The target was an inhibitor I9 domain-containing protein from Aspergillus subgen. Circumdati: MPVIVYVADREMFRDDDSIFHEILASHGIQKGDYEVELYATFPMLIFDELSDDVISELETIEVVQIERVD

The starting binder was a nanobody of 125 residues: QVQLVESGGGSVQAGGSLRLSCAASGQTSSISVMGWFRQAPGKEREGVAALFVRSGATYYADSVKGRFTVSLDNAKNTVYLQMNSLKPEDTALYYCAALSVSGGSSGTVVIQNYWGQGTQVTVSA

Predicted starting complex, target first:
Amino acid sequence: MPVIVYVADREMFRDDDSIFHEILASHGIQKGDYEVELYATFPMLIFDELSDDVISELETIEVVQIERVD
Amino acid sequence: QVQLVESGGGSVQAGGSLRLSCAASGQTSSISVMGWFRQAPGKEREGVAALFVRSGATYYADSVKGRFTVSLDNAKNTVYLQMNSLKPEDTALYYCAALSVSGGSSGTVVIQNYWGQGTQVTVSA
């Protein structure tokens, strides 16, 4: 089931050393494992699937919002 | 198809308030995000406020935090922007936007962006 991850802070997405990318990397997720679309002023990442553990960690970041796509 | 109709723009003096409305119609069930953007002459369009329809989460540009409030009437599919303590630098054309996200065939994602025509907000000193 596809998962959409919104990052409402463009700099957090652009900074490869941000906590956002640290969480992805800790679960073996790298650039190329998802598609990126820009919604006006902030990035939207599109995953074919994303585990509940990763979702829970990403949701601890204030500027991150996550939705599952039916 | 989603149509967005904005209203509520106008002229006010600094310190005043305005409330913008944006009514969505059509196939609104897949709208994930509704929000407000603005563009002043000679500047890039910037996000002002966003509201995630399912969770109710809201996000604001730093320049408007504490002064602007975005809200949604789900029954009417209408998003509002309450703008208080307006400043001359808030002068801009304000756009309503909606992001529709749905599943396509074979597990693909279909993304559609919808924009209103814009409503002018002018704040005089």
């Amino acid at each position: 089931m596809p998962v959409i991850v919104y990052v409402a802070d463009r700099e957090m997405f652009r900074d490869d050393d941000s906590i956002f990318h640290e969480i992805l990397a800790s679960h073996g997720i790298q650039k190329g494992d998802y598609e990126v679309e820009l919604y006006a002023t902030f990035p939207m990442l599109i995953f074919d699937e994303l585990s509940d553990d990763v979702i829970s960690e990403l949701e601890t970041i204030e500027v991150v919002q996550i939705e599952r796509v039916d | 198809q989603v149509q967005l109709v904005e209203s509520g723009g106008g002229s006010v003096q600094a310190g005043g308030s305005l409330r913008l409305s944006c009514a969505a119609s059509g196939q609104t069930s897949s709208i994930s995000v509704m929000g407000w953007f603005r563009q002043a002459p000679g500047k890039e369009r910037e996000g002002v406020a966003a509201l995630f329809v399912r969770s109710g989460a809201t996000y604001y540009a730093d320049s408007v935090k504490g002064r602007f409030t975005v809200s949604l009437d789900n029954a009417k599919n209408t998003v509002y922007l309450q703008m208080n303590s307006l400043k001359p630098e808030d002068t801009a054309l304000y756009y309503c936007a909606a992001l529709s996200v749905s599943g396509g065939s074979s597990g693909t994602v279909v993304i559609q962006n919808y924009w209103g025509q814009g409503t002018q907000v002018t704040v005089s000193a």

The site lay across the target's strands and adjoining loops. It mixed nonpolar or aromatic residues such as I4, Y6, F42, M44 and I46 with polar ones such as E35, T41, Q65 and E67. The nanobody met it with all three CDR loops and part of its framework. Numbering runs sequentially along each chain and follows no antibody scheme.

Every structure and binding outcome here was computed, with no measurement behind it. Each trial modified the best design so far, called the reference.

## Trial 1: V101→S

Where V101→S was made in CDR3, predicted affinity slipped. The valine had rested against the target's I4, and the serine variant could not be placed reliably on the target. A small polar side chain was probably a poor substitute at this greasy spot.

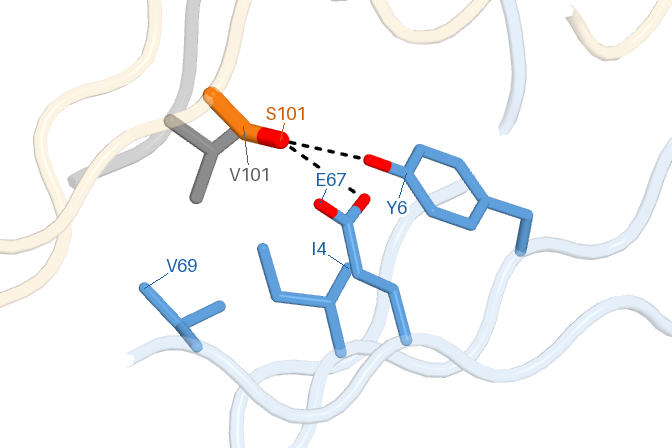
V101→S near target I4, Y6, E67 and V69, with the old side chain gray, the new one orange and target residues blue. These views use one predicted model apiece and draw its polar contacts as dashes; the description keeps to bonds found in a majority of the models.

## Trial 2: F52→Y

What F52→Y did to predicted binding was improve it greatly, and the variant became the reference. In CDR2, the phenylalanine had touched target Y6, F42 and Q65. Tyrosine kept Y6 and Q65, while binder V33 and F37 took up F42 and binder S32 gained a hydrogen bond to Y6. Contacts with target A40 and Y39 were lost. The new hydroxyl had no evident partner, so the gain may have come from how the whole interface settled.

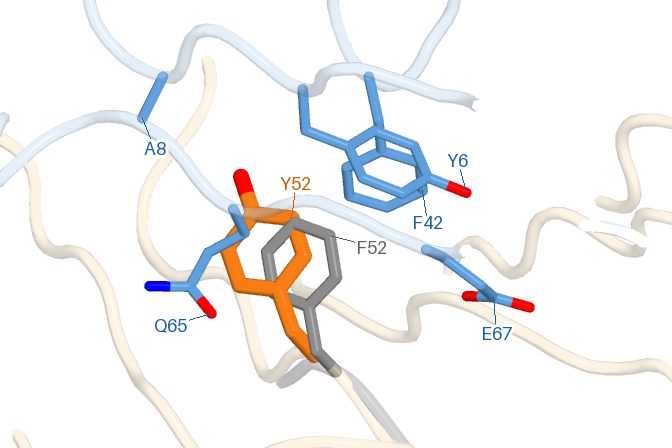
F52→Y with target Y6, F42, Q65 and E67.

## Trial 3: S32→A

S32→A gave a binder predicted to be much looser than the reference. This CDR1 serine had hydrogen-bonded to target Y6 and E67. Alanine lacks the hydroxyl for that job, which may explain why no dependable binding pose emerged.

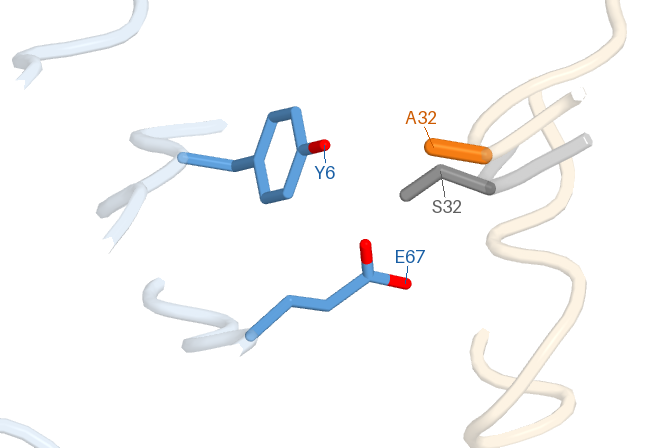
S32→A beside target Y6 and E67.

## Trial 4: S32→A, G103→L, G107→S, I111→Y

With S32→A, G103→L, G107→S and I111→Y together, the design was a stronger predicted binder, and all four were carried forward. In CDR3, G103 had only grazed target V69 and D70, whereas leucine lay against both and against P2. Y111 kept the isoleucine's contacts with M44 and I46 and added hydrogen bonds to E35 and E37. Binder S107, like the glycine, hardly reached P2, and A32 gave up the serine's hydrogen bonds.

The added CDR3 contacts plausibly outweighed that loss, though no single replacement could be credited. A change that hurt alone had been accommodated in different company.

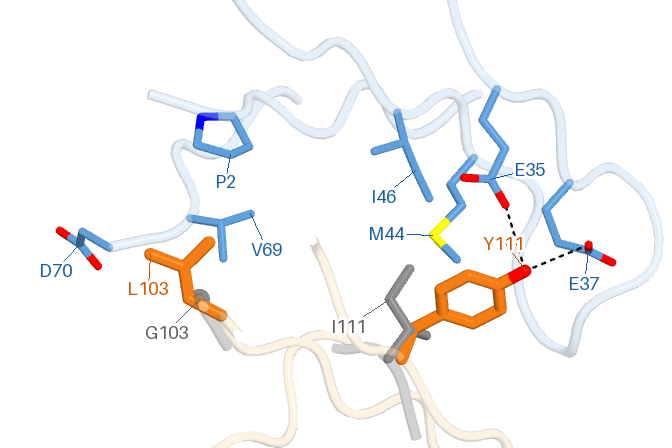
I111→Y and G103→L with target P2, E35, E37, M44, I46, V69 and D70.

## Trial 5: Y111→N

With Y111→N, the binder's predicted affinity fell. Asparagine touched only target M44, losing I46 and the bonds to E35 and E37. Polarity alone seemed insufficient: tyrosine was long enough to cover the nonpolar patch and also reach the acids.

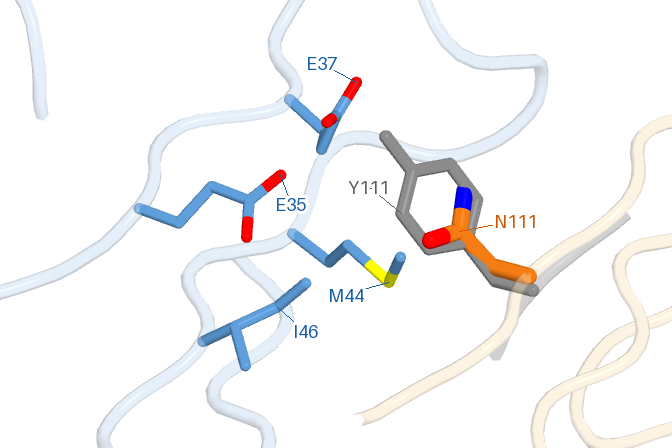
Y111→N with target E35, E37, M44 and I46.

## Trial 6: A98→W, L99→F, S107→L, V109→L

The combined effect of A98→W, L99→F, S107→L and V109→L was to reduce predicted binding sharply. Binder L99 had fitted against target F42 and M44, and V109 against P2, I4 and I46, while A98 and S107 made only glancing contact. All four CDR3 side chains grew, and the pose became uncertain. Crowding was a possible cause, but the culprit was not isolated.

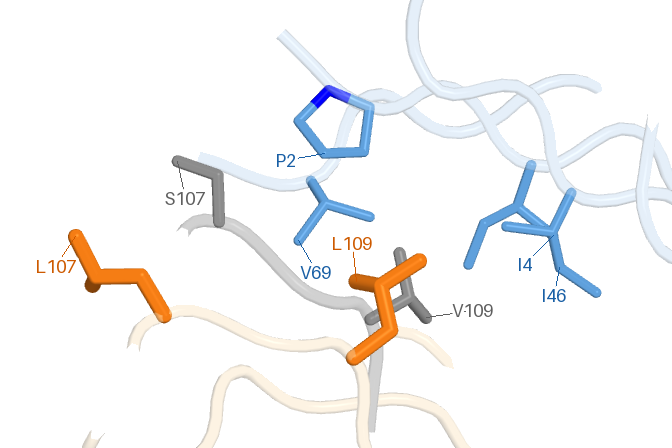
V109→L and S107→L with target P2, I4, I46 and V69.

## Trial 7: S102→P

The outcome for S102→P was a binder expected to hold far more loosely. The serine had only brushed target V69, and proline made no consistent contact. The neighbors changed too: binder V101 lost V69 and L103 lost P2. Proline restricts the backbone and may have bent this stretch of CDR3 out of place. New interactions elsewhere, including a salt bridge from binder R54 to target E67, did not compensate.

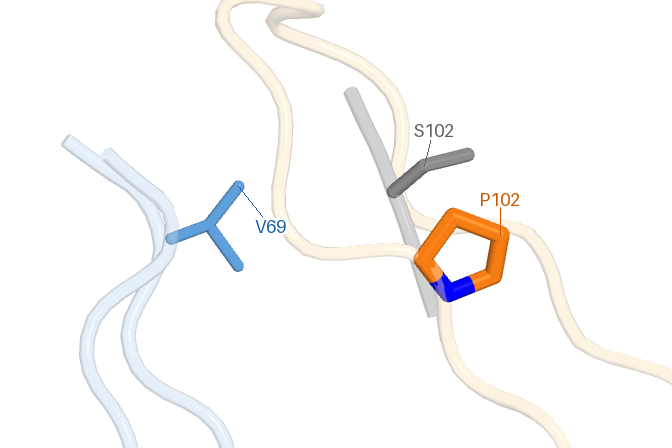
S102→P near target V69.

## Trial 8: V109→A

V109→A made a stronger predicted binder of the target and became the reference. The valine had touched target P2, I4 and I46, while alanine kept only P2. Binder A97 and N113 also lost interactions with T41. The contacts did not explain the gain, although a smaller side chain might have let CDR3 sit with less strain.

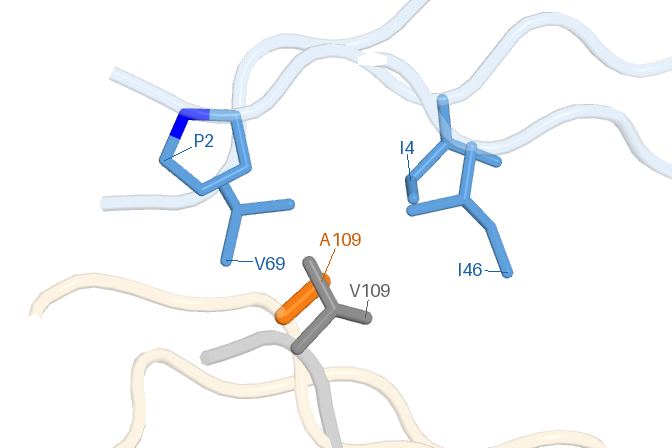
V109→A with target P2, I4, I46 and V69.

## Trial 9: Y52→F

When Y52→F restored the original residue, predicted affinity dropped steeply. Phenylalanine still met target Y6 and Q65 and added E67, but the nanobody shifted. Binder V33 and F37 left F42, and F37 moved onto Y39. This roughly reversed trial 2, suggesting that tyrosine favored the arrangement around F42.

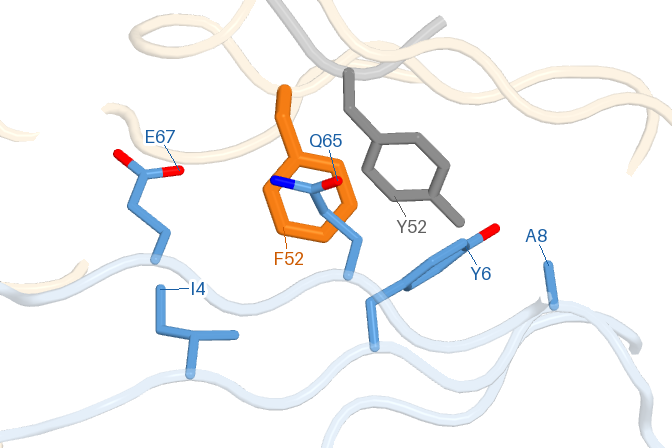
Y52→F with target Y6, Q65 and E67.

## Trial 10: Y52→I

Relative to the reference, Y52→I greatly weakened modelled binding. Isoleucine kept target Y6 but lost Q65. Again the pose moved, with binder V33 and F37 trading F42 for Y39. Neither nonpolar substitute had held the arrangement that tyrosine did.

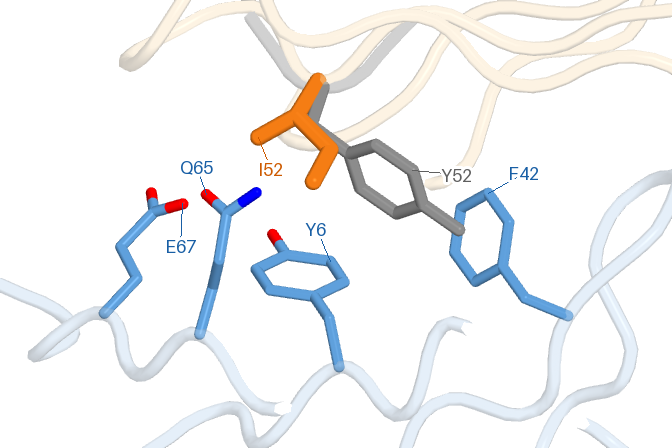
Y52→I with target Y6, F42, Q65 and E67, the old binder laid onto the new pose.

## Trial 11: S107→F

S107→F produced a much looser binder in the prediction. Like the serine, the ring scarcely reached target P2. Meanwhile binder A97 and L99 lost F42, and A109 lost P2. The extra bulk found no surface to cover and apparently disturbed the rest of CDR3.

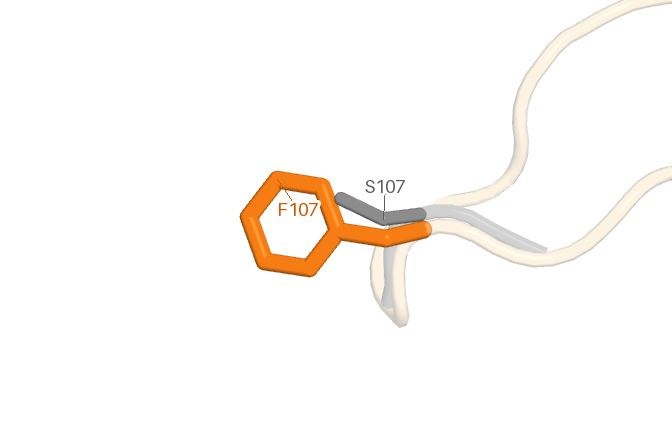
S107→F, with no target residue close enough to be drawn.

## Trial 12: L99→I, S102→A, A109→L, Y111→F

The variant carrying L99→I, S102→A, A109→L and Y111→F was a far weaker predicted binder. I99 kept target M44 but lost Y6 and F42, and A102 lost the serine's faint touch on V69. F111 stayed on M44 and I46 but could not hydrogen-bond to E35. L109 reached beyond P2 to I4, I46 and V69, yet that did not rescue the set. The individual effects could not be separated.

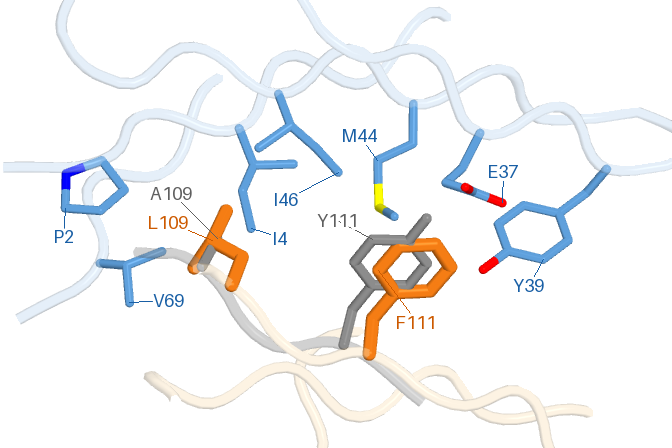
Y111→F and A109→L with target P2, I4, E37, M44, I46 and V69.

## Trial 13: Y59→W

Where Y59→W was made in CDR2, predicted affinity fell a long way. The tyrosine had lain against target A8, D9 and V63, and tryptophan lost D9. Binder R54 also lost its hydrogen bond to the R68 backbone and its salt bridge with D70. The larger ring may have nudged CDR2, at a cost that new CDR3 contacts with T41 and I46 did not repay.

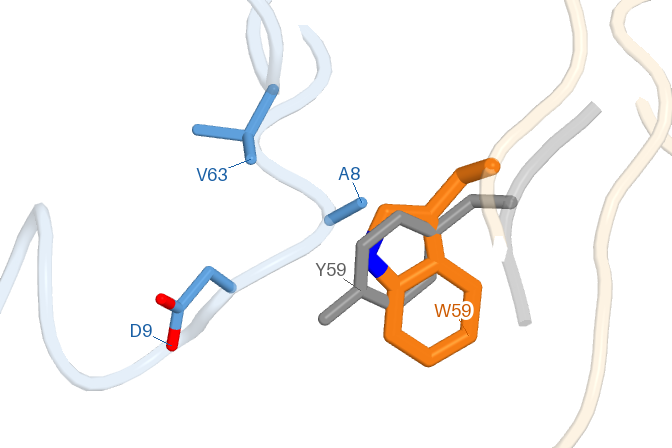
Y59→W with target A8, D9 and V63.

## Trial 14: N113→S

What N113→S did to predicted binding was cut it substantially. This CDR3 asparagine had both touched and hydrogen-bonded to target T41, whereas the shorter serine merely skimmed Y39. The nanobody shifted, and its V33 and F37 came off F42. The asparagine's reach probably helped fix the orientation.

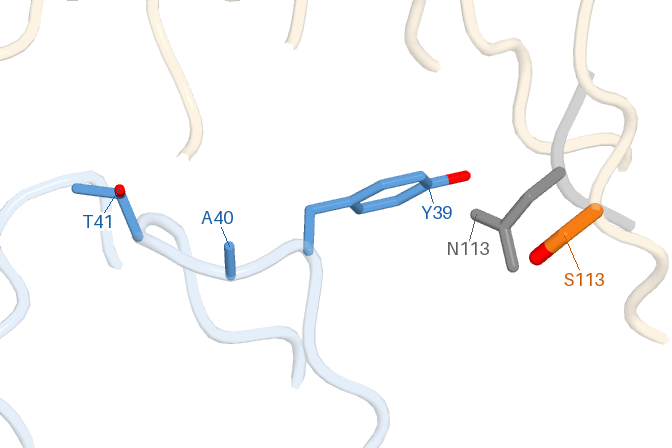
N113→S with target Y39, A40 and T41.

## Trial 15: Y59→D, L99→W, L103→I, N113→D

Together, Y59→D, L99→W, L103→I and N113→D yielded a binder predicted to be much looser. No trustworthy pose remained to inspect. The set added negative charge against an acidic target, including where Y59 had touched target D9. It also reshaped the residues that had covered Y6, F42, M44, P2 and V69. Any of these changes could have contributed.

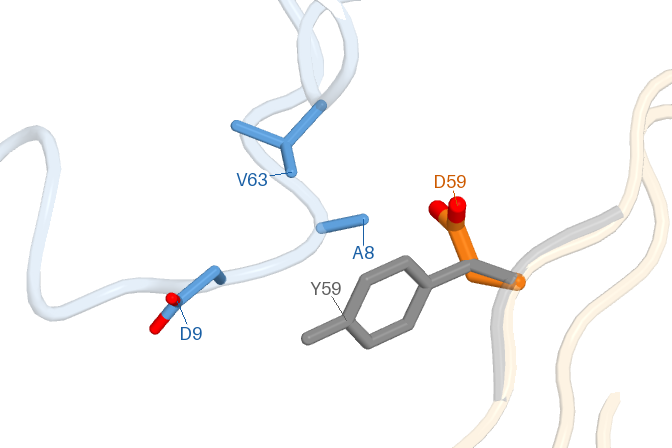
Y59→D with target A8, D9 and V63, the variant laid onto the earlier design's pose.

## Trial 16: V101→F, S107→F, A109→M, N113→Q

As a variant of the reference, V101→F with S107→F, A109→M and N113→Q was a much weaker predicted binder. Its position on the target was unresolved. Every replacement added bulk to CDR3, including at the contacts with target I4, V69, P2 and T41. S107→F had already hurt alone, so little could be inferred about the others.

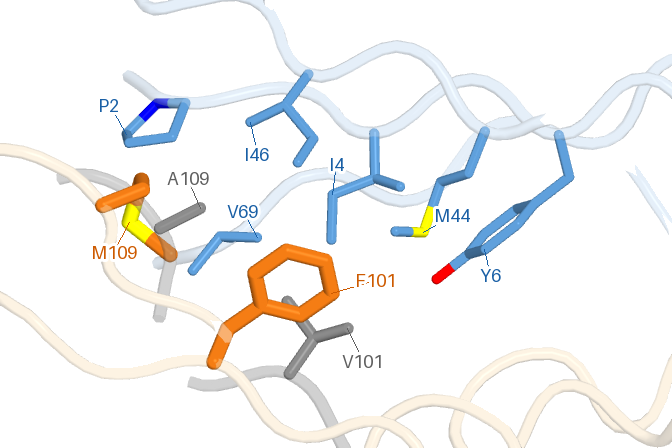
V101→F and A109→M with target P2, I4, Y6, M44, I46 and V69.

## Trial 17: Y59→F

With Y59→F, computed affinity declined sharply. Phenylalanine kept target A8 and V63 and gained F42 and Q65, but lost D9, as tryptophan had. That shared loss hinted that tyrosine's polar tip suited this edge, although it made no clear hydrogen bond in the reference.

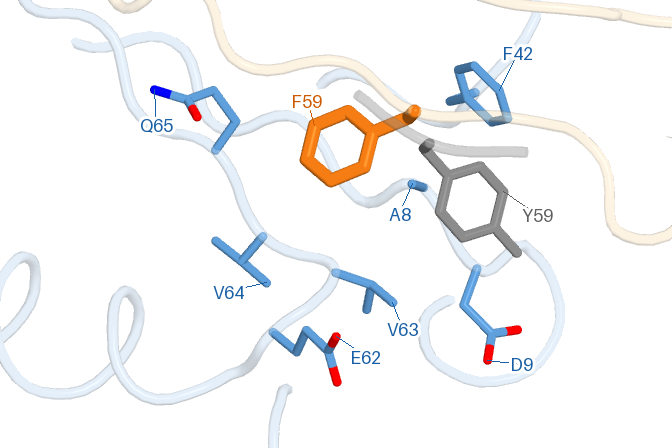
Y59→F with target A8, D9, F42, V63 and Q65.

## Trial 18: G35→I, Y52→D, Y59→I, S102→R

The effect of G35→I, Y52→D, Y59→I and S102→R was a large reduction in predicted binding. The variant had no convincing pose. It removed both CDR2 tyrosines, each already sensitive to replacement, and added large side chains where binder G35 and S102 had only skirted target F42 and V69. The blame could not be divided among them.

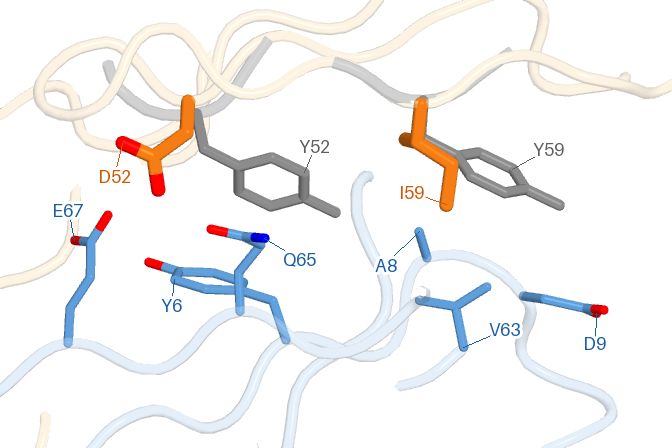
Y59→I and Y52→D with target Y6, A8, D9, V63 and Q65, the variant laid onto the earlier design's pose.

## Trial 19: V33→L, R54→L, Y59→W, A97→Y

V33→L, R54→L, Y59→W and A97→Y left a binder expected to be far looser than the reference. It too could not be placed with confidence. Binder V33 and A97, both against target F42, were enlarged, and leucine could not supply R54's bonds to R68 and D70. Since Y59→W had been costly alone, the others' shares stayed unknown.

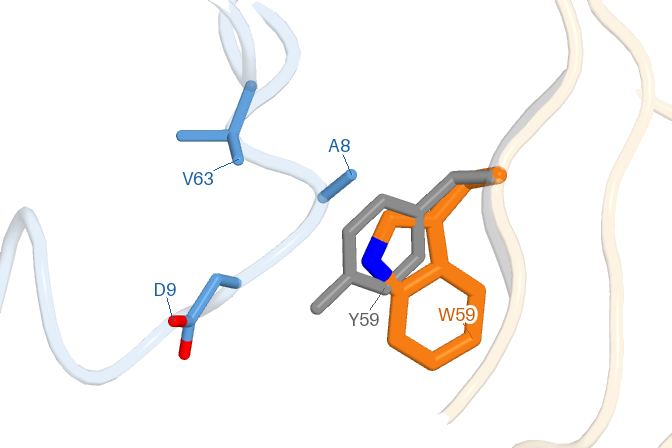
Y59→W with target A8, D9 and V63, the variant laid onto the earlier design's pose.

## The resulting design

The best design came from trial 8 and carried S32→A, F52→Y, G103→L, G107→S, V109→A and I111→Y. It had a confidently modelled interface and was predicted to bind far better than the starting nanobody.

Its sequence was: QVQLVESGGGSVQAGGSLRLSCAASGQTSSIAVMGWFRQAPGKEREGVAALYVRSGATYYADSVKGRFTVSLDNAKNTVYLQMNSLKPEDTALYYCAALSVSLGSSSTAVYQNYWGQGTQVTVSA

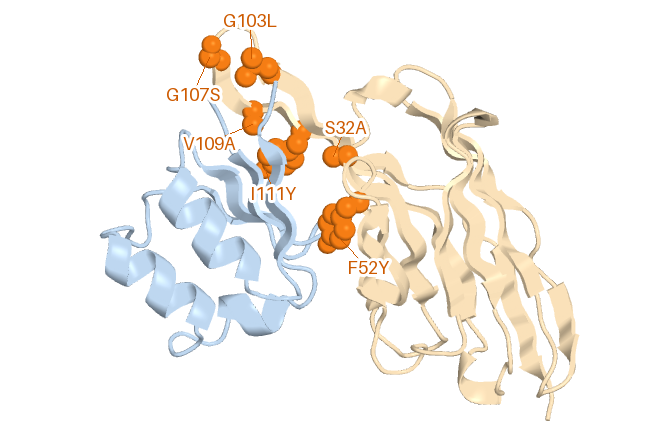
The whole final complex, with the target pale blue, the binder pale orange and side chains that differ from the start as orange spheres.

The predictions favored a close nonpolar fit around target F42, supplied by binder V33, F37, A50, A97 and L99, with V33 and L99 also meeting Y6. Binder V101 and L103 extended the cover over target I4, V69 and P2.

Where nonpolar surface bordered polar residues, they favored tyrosine: binder Y52 on target Y6 and Q65, Y59 on A8, D9 and V63, and Y111 across M44 and I46 with its hydroxyl at E35. Polar anchors completed the interface, with binder N113 bonding to target T41, S55 to Q65, and R54 to D70 and the R68 backbone.

Small side chains were preferred at binder positions 107 and 109. The changes to avoid were proline at 102, serine at 101 or 113, loss of any of those tyrosines, and probably several bulky additions to CDR3 at once. Extra contacts were no guarantee of better predicted binding, and variants that slid off F42 consistently fared poorly.